The target is a phage protein from Phascolarctobacterium.

Target sequence: MAGLAKEFEQLGCWESATEEENIVIYGMDFEDEKVFIVFTDDMGKTPVDAKASLVAACYSEDDCFYWGKELENFAAWQHMCNEYKPGSSALLHALEVYELPKNKTK

Starting minibinder sequence: GPGYELKNFRIIRLERIILRIEGREQLIDVVIWEHEDPDAPLRYAVHIFIPPGRVRDRPIGLLVAAAEFETEEEAEAYVERVLRRLAAHN

The two are predicted to dock like this:
């Protein structure tokens, strides 16, 4: 699964296997907020296409789902990571307030 | 299992359904939330999951879709659009 693995790693994301042998997901821990973010594509599978939608989910350390966010594509996540330090509260806030461009939503 | 805790929202719909996707039956969790404040500009949130996976040995679902809306009708329509999209992959 060549996809976006190196790109996520370069932005400070970890990689995790899932119960499905062919599905890998990416994420990032936010220690001060005691949450972590998990990235999937819009089928709940491995993000492999930089042009496709990217879905982010926020979970507590106790595995409680807090919120979710649809990102236009990988570049949207990359842009946030270029402005804010990996794992920082500022990055988490930027993700939490992110809004899809109007022209991309239906 | 893990809970759902969207701040200032309450669950008004929580369903587990079965869709055929790519020749397999797949469980899908659909959650619709309503904001506790009746004057909130986006009163409804939708989250759709594939339940449950294991992520770093944690039993969490895999999020497929997330959005917020002004009305329940928009939220319901979004659910229908996402489910049709998922089912269209066989």
């Amino acid at each position: 699964m060549a996809g976006l693995a190196k790109e996520f790693e370069q932005l400070g994301c970890w990689e995790s296997a899932t119960e499905e042998e062919n599905i890998v997901i990416y994420g990032m821990d936010f220690e001060d907020e005691k949450v972590f973010i998990v990235f999937t594509d819009d089928m709940g599978k491995t993000p492999v296409d930089a042009k496709a939608s990217l879905v982010a989910a926020c979970y507590s350390e106790d595995d409680c789902f807090y919120w979710g966010k649809e990102l236009e594509n990988f570049a949207a996540w990359q842009h946030m990571c270029n402005e804010y330090k990996p794992g920082s509260s500022a990055l988490l806030h930027a993700l939490e307030v992110y809004e899809l461009p109007k022209n991309k939503t239906k | 299992g893990p809970g759902y805790e969207l701040k200032n929202f309450r669950i008004i719909r929580l369903e587990r359904i079965i869709l055929r996707i790519e020749g397999r039956e797949q469980l899908i969790d659909v959650v619709i939330w309503e904001h506790e404040d009746p004057d909130a500009p986006l009163r409804y949130a939708v989250h759709i999951f594939i339940p449950p996976g294991r992520v770093r040995d944690r039993p969490i679902g895999l999020l497929v879709a997330a959005a917020e809306f002004e009305t329940e009708e928009e939220a319901e329509a979004y659910v229908e659009r996402v489910l049709r999209r998922l089912a269209a992959h066989n």

All structures and binding outcomes described here are computed predictions, and none has been measured experimentally.

## Mutant 1: R58M/I60R

The predicted effect of R58M/I60R is to weaken binding greatly. In the starting design, which serves as the first baseline, binder R58 lies against target F36, hydrogen-bonds to the E61 backbone and forms a salt bridge with D63. Methionine retains only a contact with D63. The new R60 takes over the salt bridge, but it brings a charge between the target's aromatic F36 and Y59, where isoleucine is probably better suited.

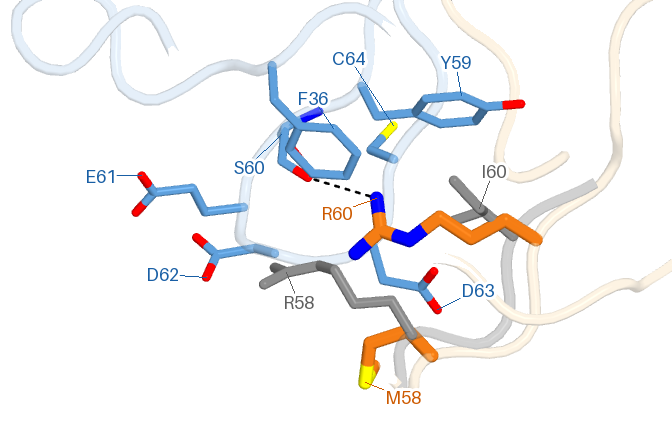
Binder substitutions R58M/I60R near target F36, Y59 and D63, with old side chains in gray, new ones in orange and target residues in blue. These views use one predicted model apiece and draw its polar contacts as dashes; some don't hold up in repeat predictions, and the text doesn't count them.

## Mutant 2: G3W/L63I

If the binder undergoes G3W/L63I, its complex with the target is expected to form far less readily. Binder L63 rests against target V55, A57, F65 and G68, and its backbone hydrogen-bonds to T40. Isoleucine, which branches closer to the backbone, retains only A57 and F65. Binder W3 keeps a backbone bond to target F65 and adds contact with it, while neighbouring Y4 loses that residue. Either substitution could contribute.

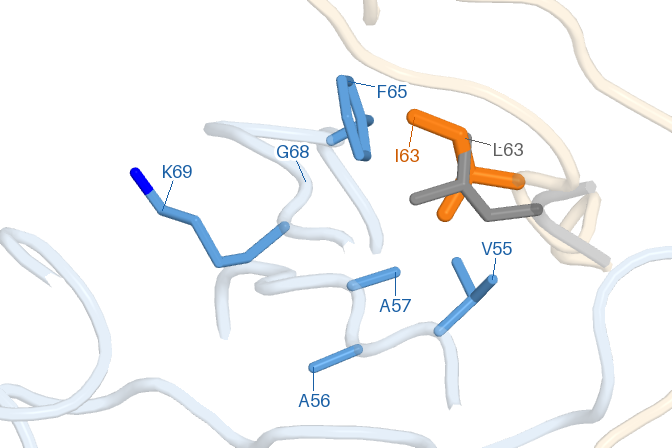
Binder substitution L63I beside target V55, A57, F65 and G68.

## Mutant 3: F49E/L86A

Introducing F49E/L86A into the baseline sharply loosens its predicted grip. The mutant cannot be placed reliably on the target, so only the original contacts offer an explanation. Binder F49 meets target F65, and binder L86 meets target M43. Putting a charge against the aromatic ring and shortening the leucine plausibly undermines both hydrophobic contacts, although their separate costs are unknown.

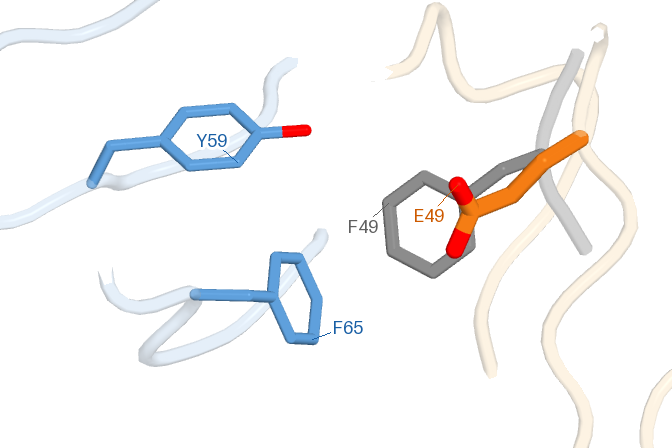
Binder substitution F49E near target Y59 and F65.

## Mutant 4: I50A/R56P

Put simply, I50A/R56P makes the binder adhere less tightly in the model. Binder R56, in a loop, lies along target W14 and S16, hydrogen-bonds to S16 through its backbone and pairs with D29. Proline, which has neither a charge nor a backbone amide hydrogen, only grazes S16 and A17. Binder I50 has little contact to lose, just brushing target M43, but alanine could also weaken the binder's own fold.

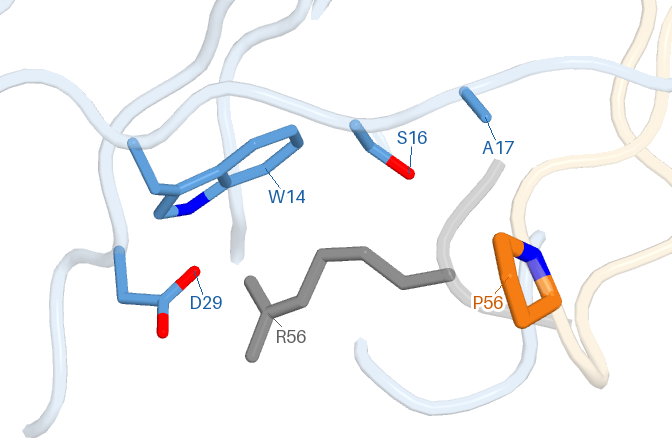
Binder substitution R56P near target W14, S16, A17 and D29.

## Mutant 5: V64L/A65E

What V64L/A65E does to predicted binding is weaken it. Binder L64 meets target M43 as valine does, while E65 gives up the alanine's marginal contact with target V55. The clearer losses lie elsewhere, as binder Y4, L6 and L62 part from target F65, W67 and I25, respectively. Larger side chains on this strand may disturb how the binder sits as a whole.

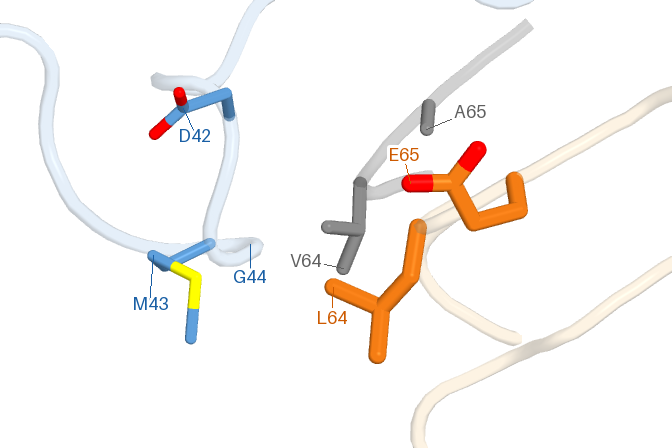
Binder substitutions V64L/A65E near target D42, M43 and G44.

## Mutant 6: H47F/L63V

With H47F/L63V, the complex is predicted to form less readily. Binder F47 extends the histidine's contact with target F65 to W67 and G68, whereas the shorter V63 no longer reaches G68. Binder Y4 and E5 also lose their contacts with target F65 and Y66. The added aromatic surface apparently fails to compensate, or itself crowds the site.

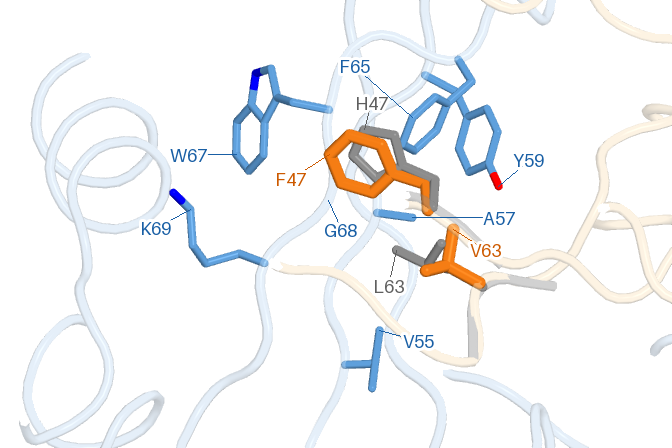
Binder substitutions H47F/L63V near target A57, F65, W67 and G68.

## Mutant 7: R24V/Y78R

Grafting R24V/Y78R onto the baseline leaves its modelled grip about the same, and the pair is not retained. Valine removes the salt bridge between binder R24 and target E20. On the binder's helix, Y78 only skims target E70, whereas arginine forms a salt bridge with it and hydrogen-bonds to the backbone of target K106. The gain may offset the loss, or both may matter little.

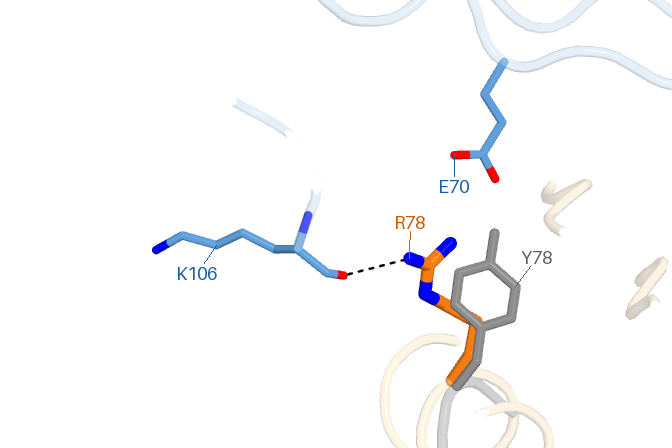
Binder substitution Y78R beside target E70 and K106.

## Mutant 8: G3H/R56N

In short, G3H/R56N is expected to leave the binder adhering much as before, so the baseline stands. Binder H3 preserves the backbone bond to target F65. Binder N56 gives up the arginine's contacts with target W14, S16 and D29, but its backbone bonds to A17, and binder R54 gains backbone bonding to target E19. The D29 salt bridge therefore seems dispensable when the loop finds a suitable alternative attachment.

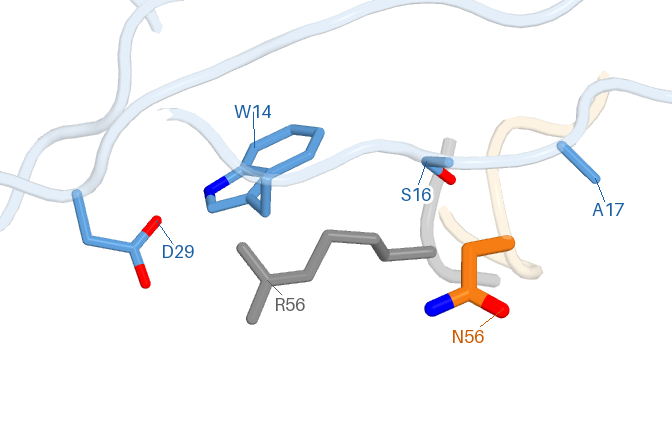
Binder substitution R56N near target W14, S16, A17 and D29.

## Mutant 9: E5S/L63V

The computed effect of E5S/L63V is much weaker binding. Binder S5 keeps its backbone bond to target F65 but lacks the glutamate's contacts with C64 and Y66, and binder G3 and Y4 both release F65. Binder V63 again falls short of target G68. The penalty exceeds that of H47F/L63V, which could reflect either harm from serine here or partial compensation by phenylalanine there.

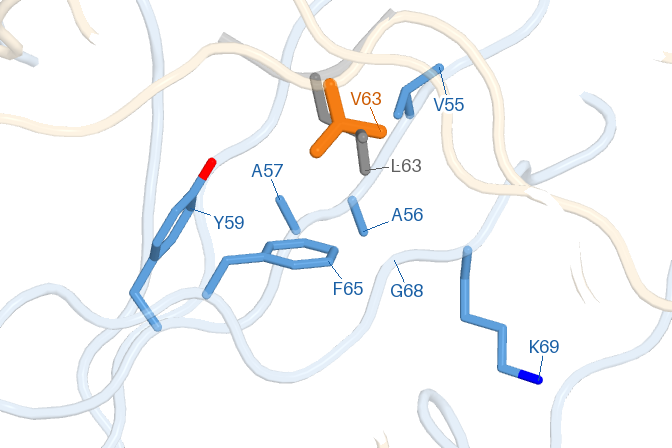
Binder substitution L63V among target V55, A57, F65 and G68.

## Mutant 10: R58F/L62F

If the binder carries R58F/L62F, the complex is predicted to form far less readily. No dependable bound arrangement emerges, so any explanation is tentative. Phenylalanine at binder position 58 cannot reproduce the arginine's polar bonds to target E61 and D63. At position 62, a rigid ring may be too bulky for the space that leucine occupies among target I25, T40 and G44.

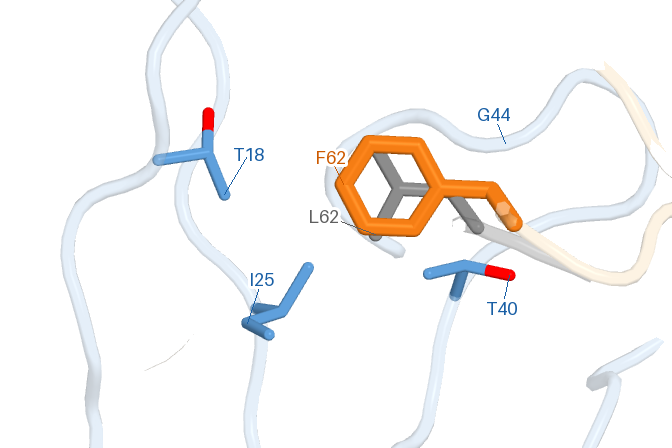
Binder substitution L62F near target I25, T40 and G44.

## Mutant 11: Q26K/R58H

Adding Q26K/R58H improves the predicted grip, and this mutant becomes the baseline. Binder Q26 has no consistent partner, whereas lysine forms a salt bridge with target E20. Binder H58 stays against target F36 and replaces the D63 salt bridge with a hydrogen bond, a polar link that methionine and phenylalanine cannot offer. Elsewhere, binder V64 gains target D42 and binder L62 loses I25. The new charge pair is a plausible benefit, but it is not tested alone.

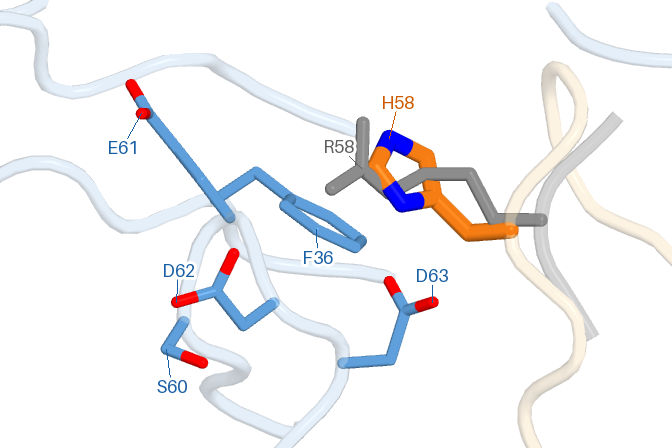
Binder substitution R58H beside target F36, E61 and D63.

## Mutant 12: Y4E/I60V

Put plainly, Y4E/I60V makes the modelled binder hold on less tightly. Binder E4 abandons the tyrosine's contact with target F65, and the flanking G3 and E5 lose their backbone bonds to that residue, suggesting that the N-terminal segment loosens. Binder V60 still meets target Y59 and D63 but no longer reaches F36. Both substitutions withdraw nonpolar surface from aromatic partners.

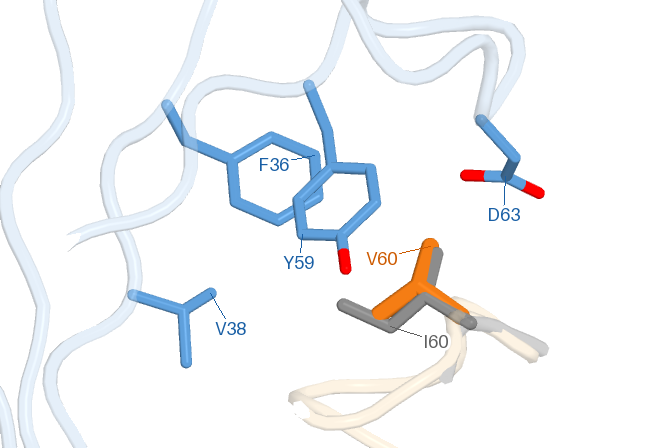
Binder substitution I60V near target F36, V38, Y59 and D63.

## Mutant 13: E22D/A66V

What E22D/A66V does to predicted binding is leave it roughly as it is, and neither substitution is kept. The shorter binder D22 maintains the salt bridge with target K45. Binder V66 preserves the alanine's contacts with target G68 and K69 and extends them to E70. Both sites appear to tolerate a modest change in size.

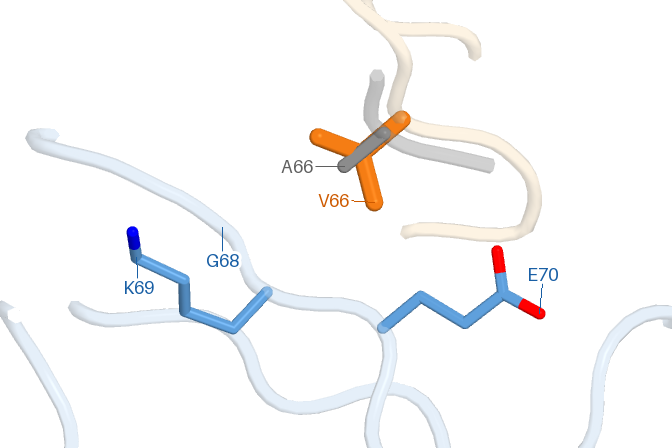
Binder substitution A66V beside target G68, K69 and E70.

## Mutant 14: G3K/P51V

With G3K/P51V, the complex is expected to form more readily, and both substitutions enter the baseline. Binder K3 retains the glycine's backbone bond to target F65 and adds contact with C64. Its positive charge may also suit the nearby acidic stretch from target E61 to D63. Neither proline nor valine at binder position 51 engages the target consistently, so any contribution there is probably indirect, perhaps through a more regular strand.

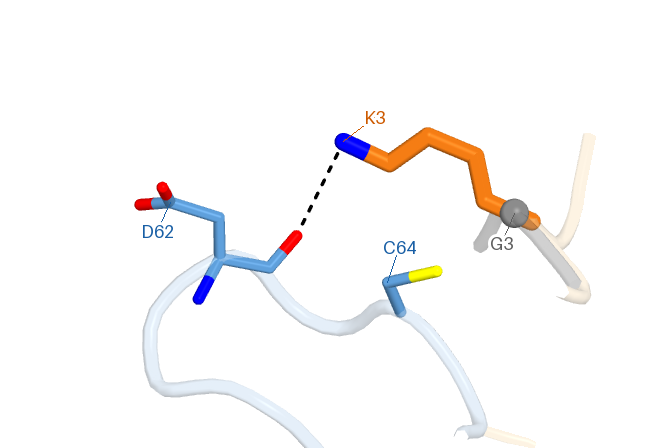
Binder substitution G3K beside target D62 and C64.

## Mutant 15: I21K/R56W

Placing I21K/R56W on the baseline loosens its computed grip. Binder W56 keeps the arginine's interactions with target W14 and S16 but cannot pair with D29, a loss that the asparagine mutant tolerates. Binder K21 gives up a faint contact with target M43, and the nearby salt bridges from binder E22 to target K45 and from binder R24 to target E20 disappear. Disturbance around position 21 may thus matter as much as the tryptophan.

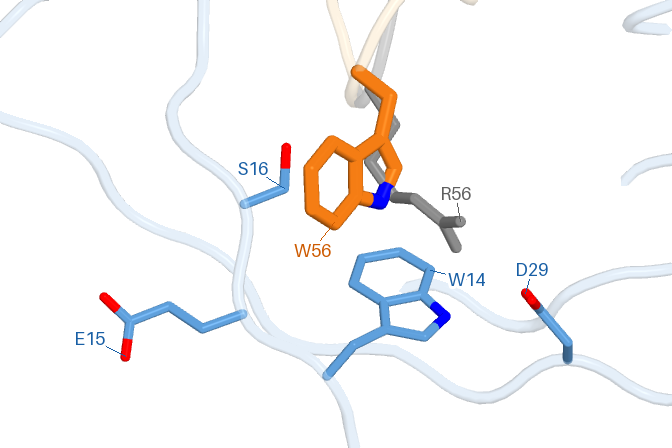
Binder substitution R56W near target W14, S16 and D29.

## Mutant 16: R54D/H58R

Simply stated, R54D/H58R leaves the binder adhering about as tightly in the prediction, so the baseline is unchanged. In that baseline, binder R54 forms a salt bridge with target E19, whereas aspartate sets like charges side by side. Restoring binder R58 recovers the salt bridge to target D63 and the bond to the E61 backbone. These effects may cancel, so the result does not establish whether histidine or arginine is preferable.

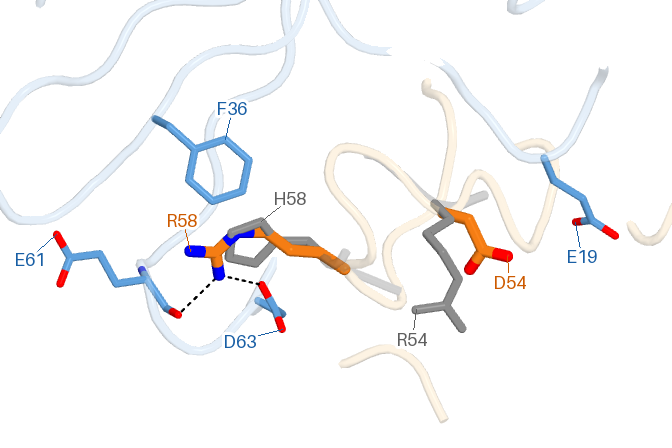
Binder substitutions R54D/H58R near target E19, F36, E61 and D63.

## Mutant 17: G53A/P59E

The predicted effect of G53A/P59E is to strengthen binding, and the pair is carried forward. Binder P59 has only a glancing contact with target D63, whereas E59 hydrogen-bonds to it through the backbone. The benefit may come from freeing the backbone amide, since glutamate's charge hardly suits an aspartate. Binder H58, I60 and L62 also gain target E61, V38 and I25, respectively. Binder A53 loses a faint contact with target E19, and its contribution is unresolved.

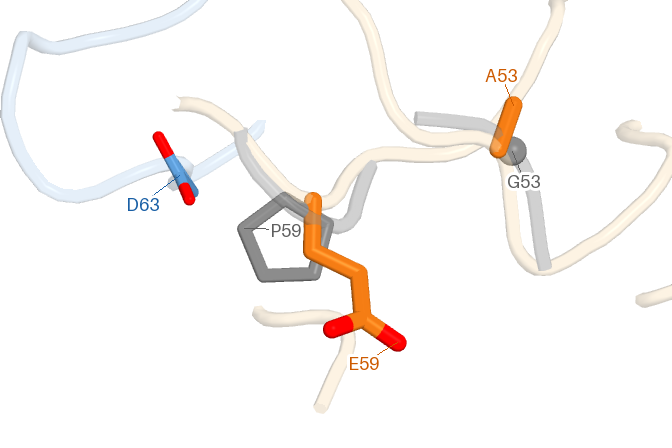
Binder substitutions G53A/P59E, shown with target D63.

## The resulting design

The best design combines Q26K/R58H, G3K/P51V and G53A/P59E. It is predicted to bind far better than the starting design, and its interface is modelled with confidence.

Final sequence: GPKYELKNFRIIRLERIILRIEGREKLIDVVIWEHEDPDAPLRYAVHIFIVPARVRDHEIGLLVAAAEFETEEEAEAYVERVLRRLAAHN

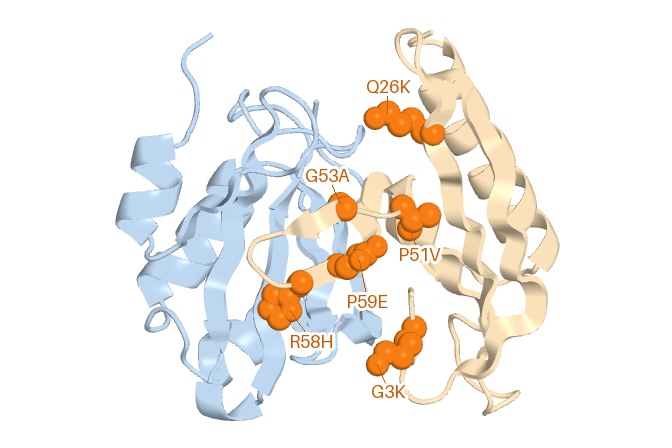
The final complex, with the target in pale blue, the binder in pale orange and side chains that differ from the start as orange spheres.

Because every mutant carries paired substitutions, preferences at single positions remain inferences. The predictions favor a binder strand that combines backbone hydrogen bonds with closely fitted aliphatic side chains: I60 against target F36, V38 and Y59, L62 against I25 and T40, and L63 against V55, A57, F65 and G68. Binder position 58 appears to need a hydrogen-bond donor for target D63, with histidine or arginine serving, while position 59 seems to benefit from a free backbone amide.

Around this strand, the predictions favor aromatic binder residues Y4 and F49 against target F65, with K3 and E5 bonding to its backbone and contacting C64. Binder V64 and L86 supply nonpolar cover for target M43. Peripheral charges appear more flexible, although the best design pairs binder R24 and K26 with target E20, E22 with K45, R56 with D29 and R85 with D42.

The changes to avoid, on this evidence, are charges at the binder's nonpolar positions 4, 49 and 60, valine or isoleucine at 63, added bulk at 62 or at 64 and 65 together, nonpolar side chains at 58, and proline or tryptophan at 56.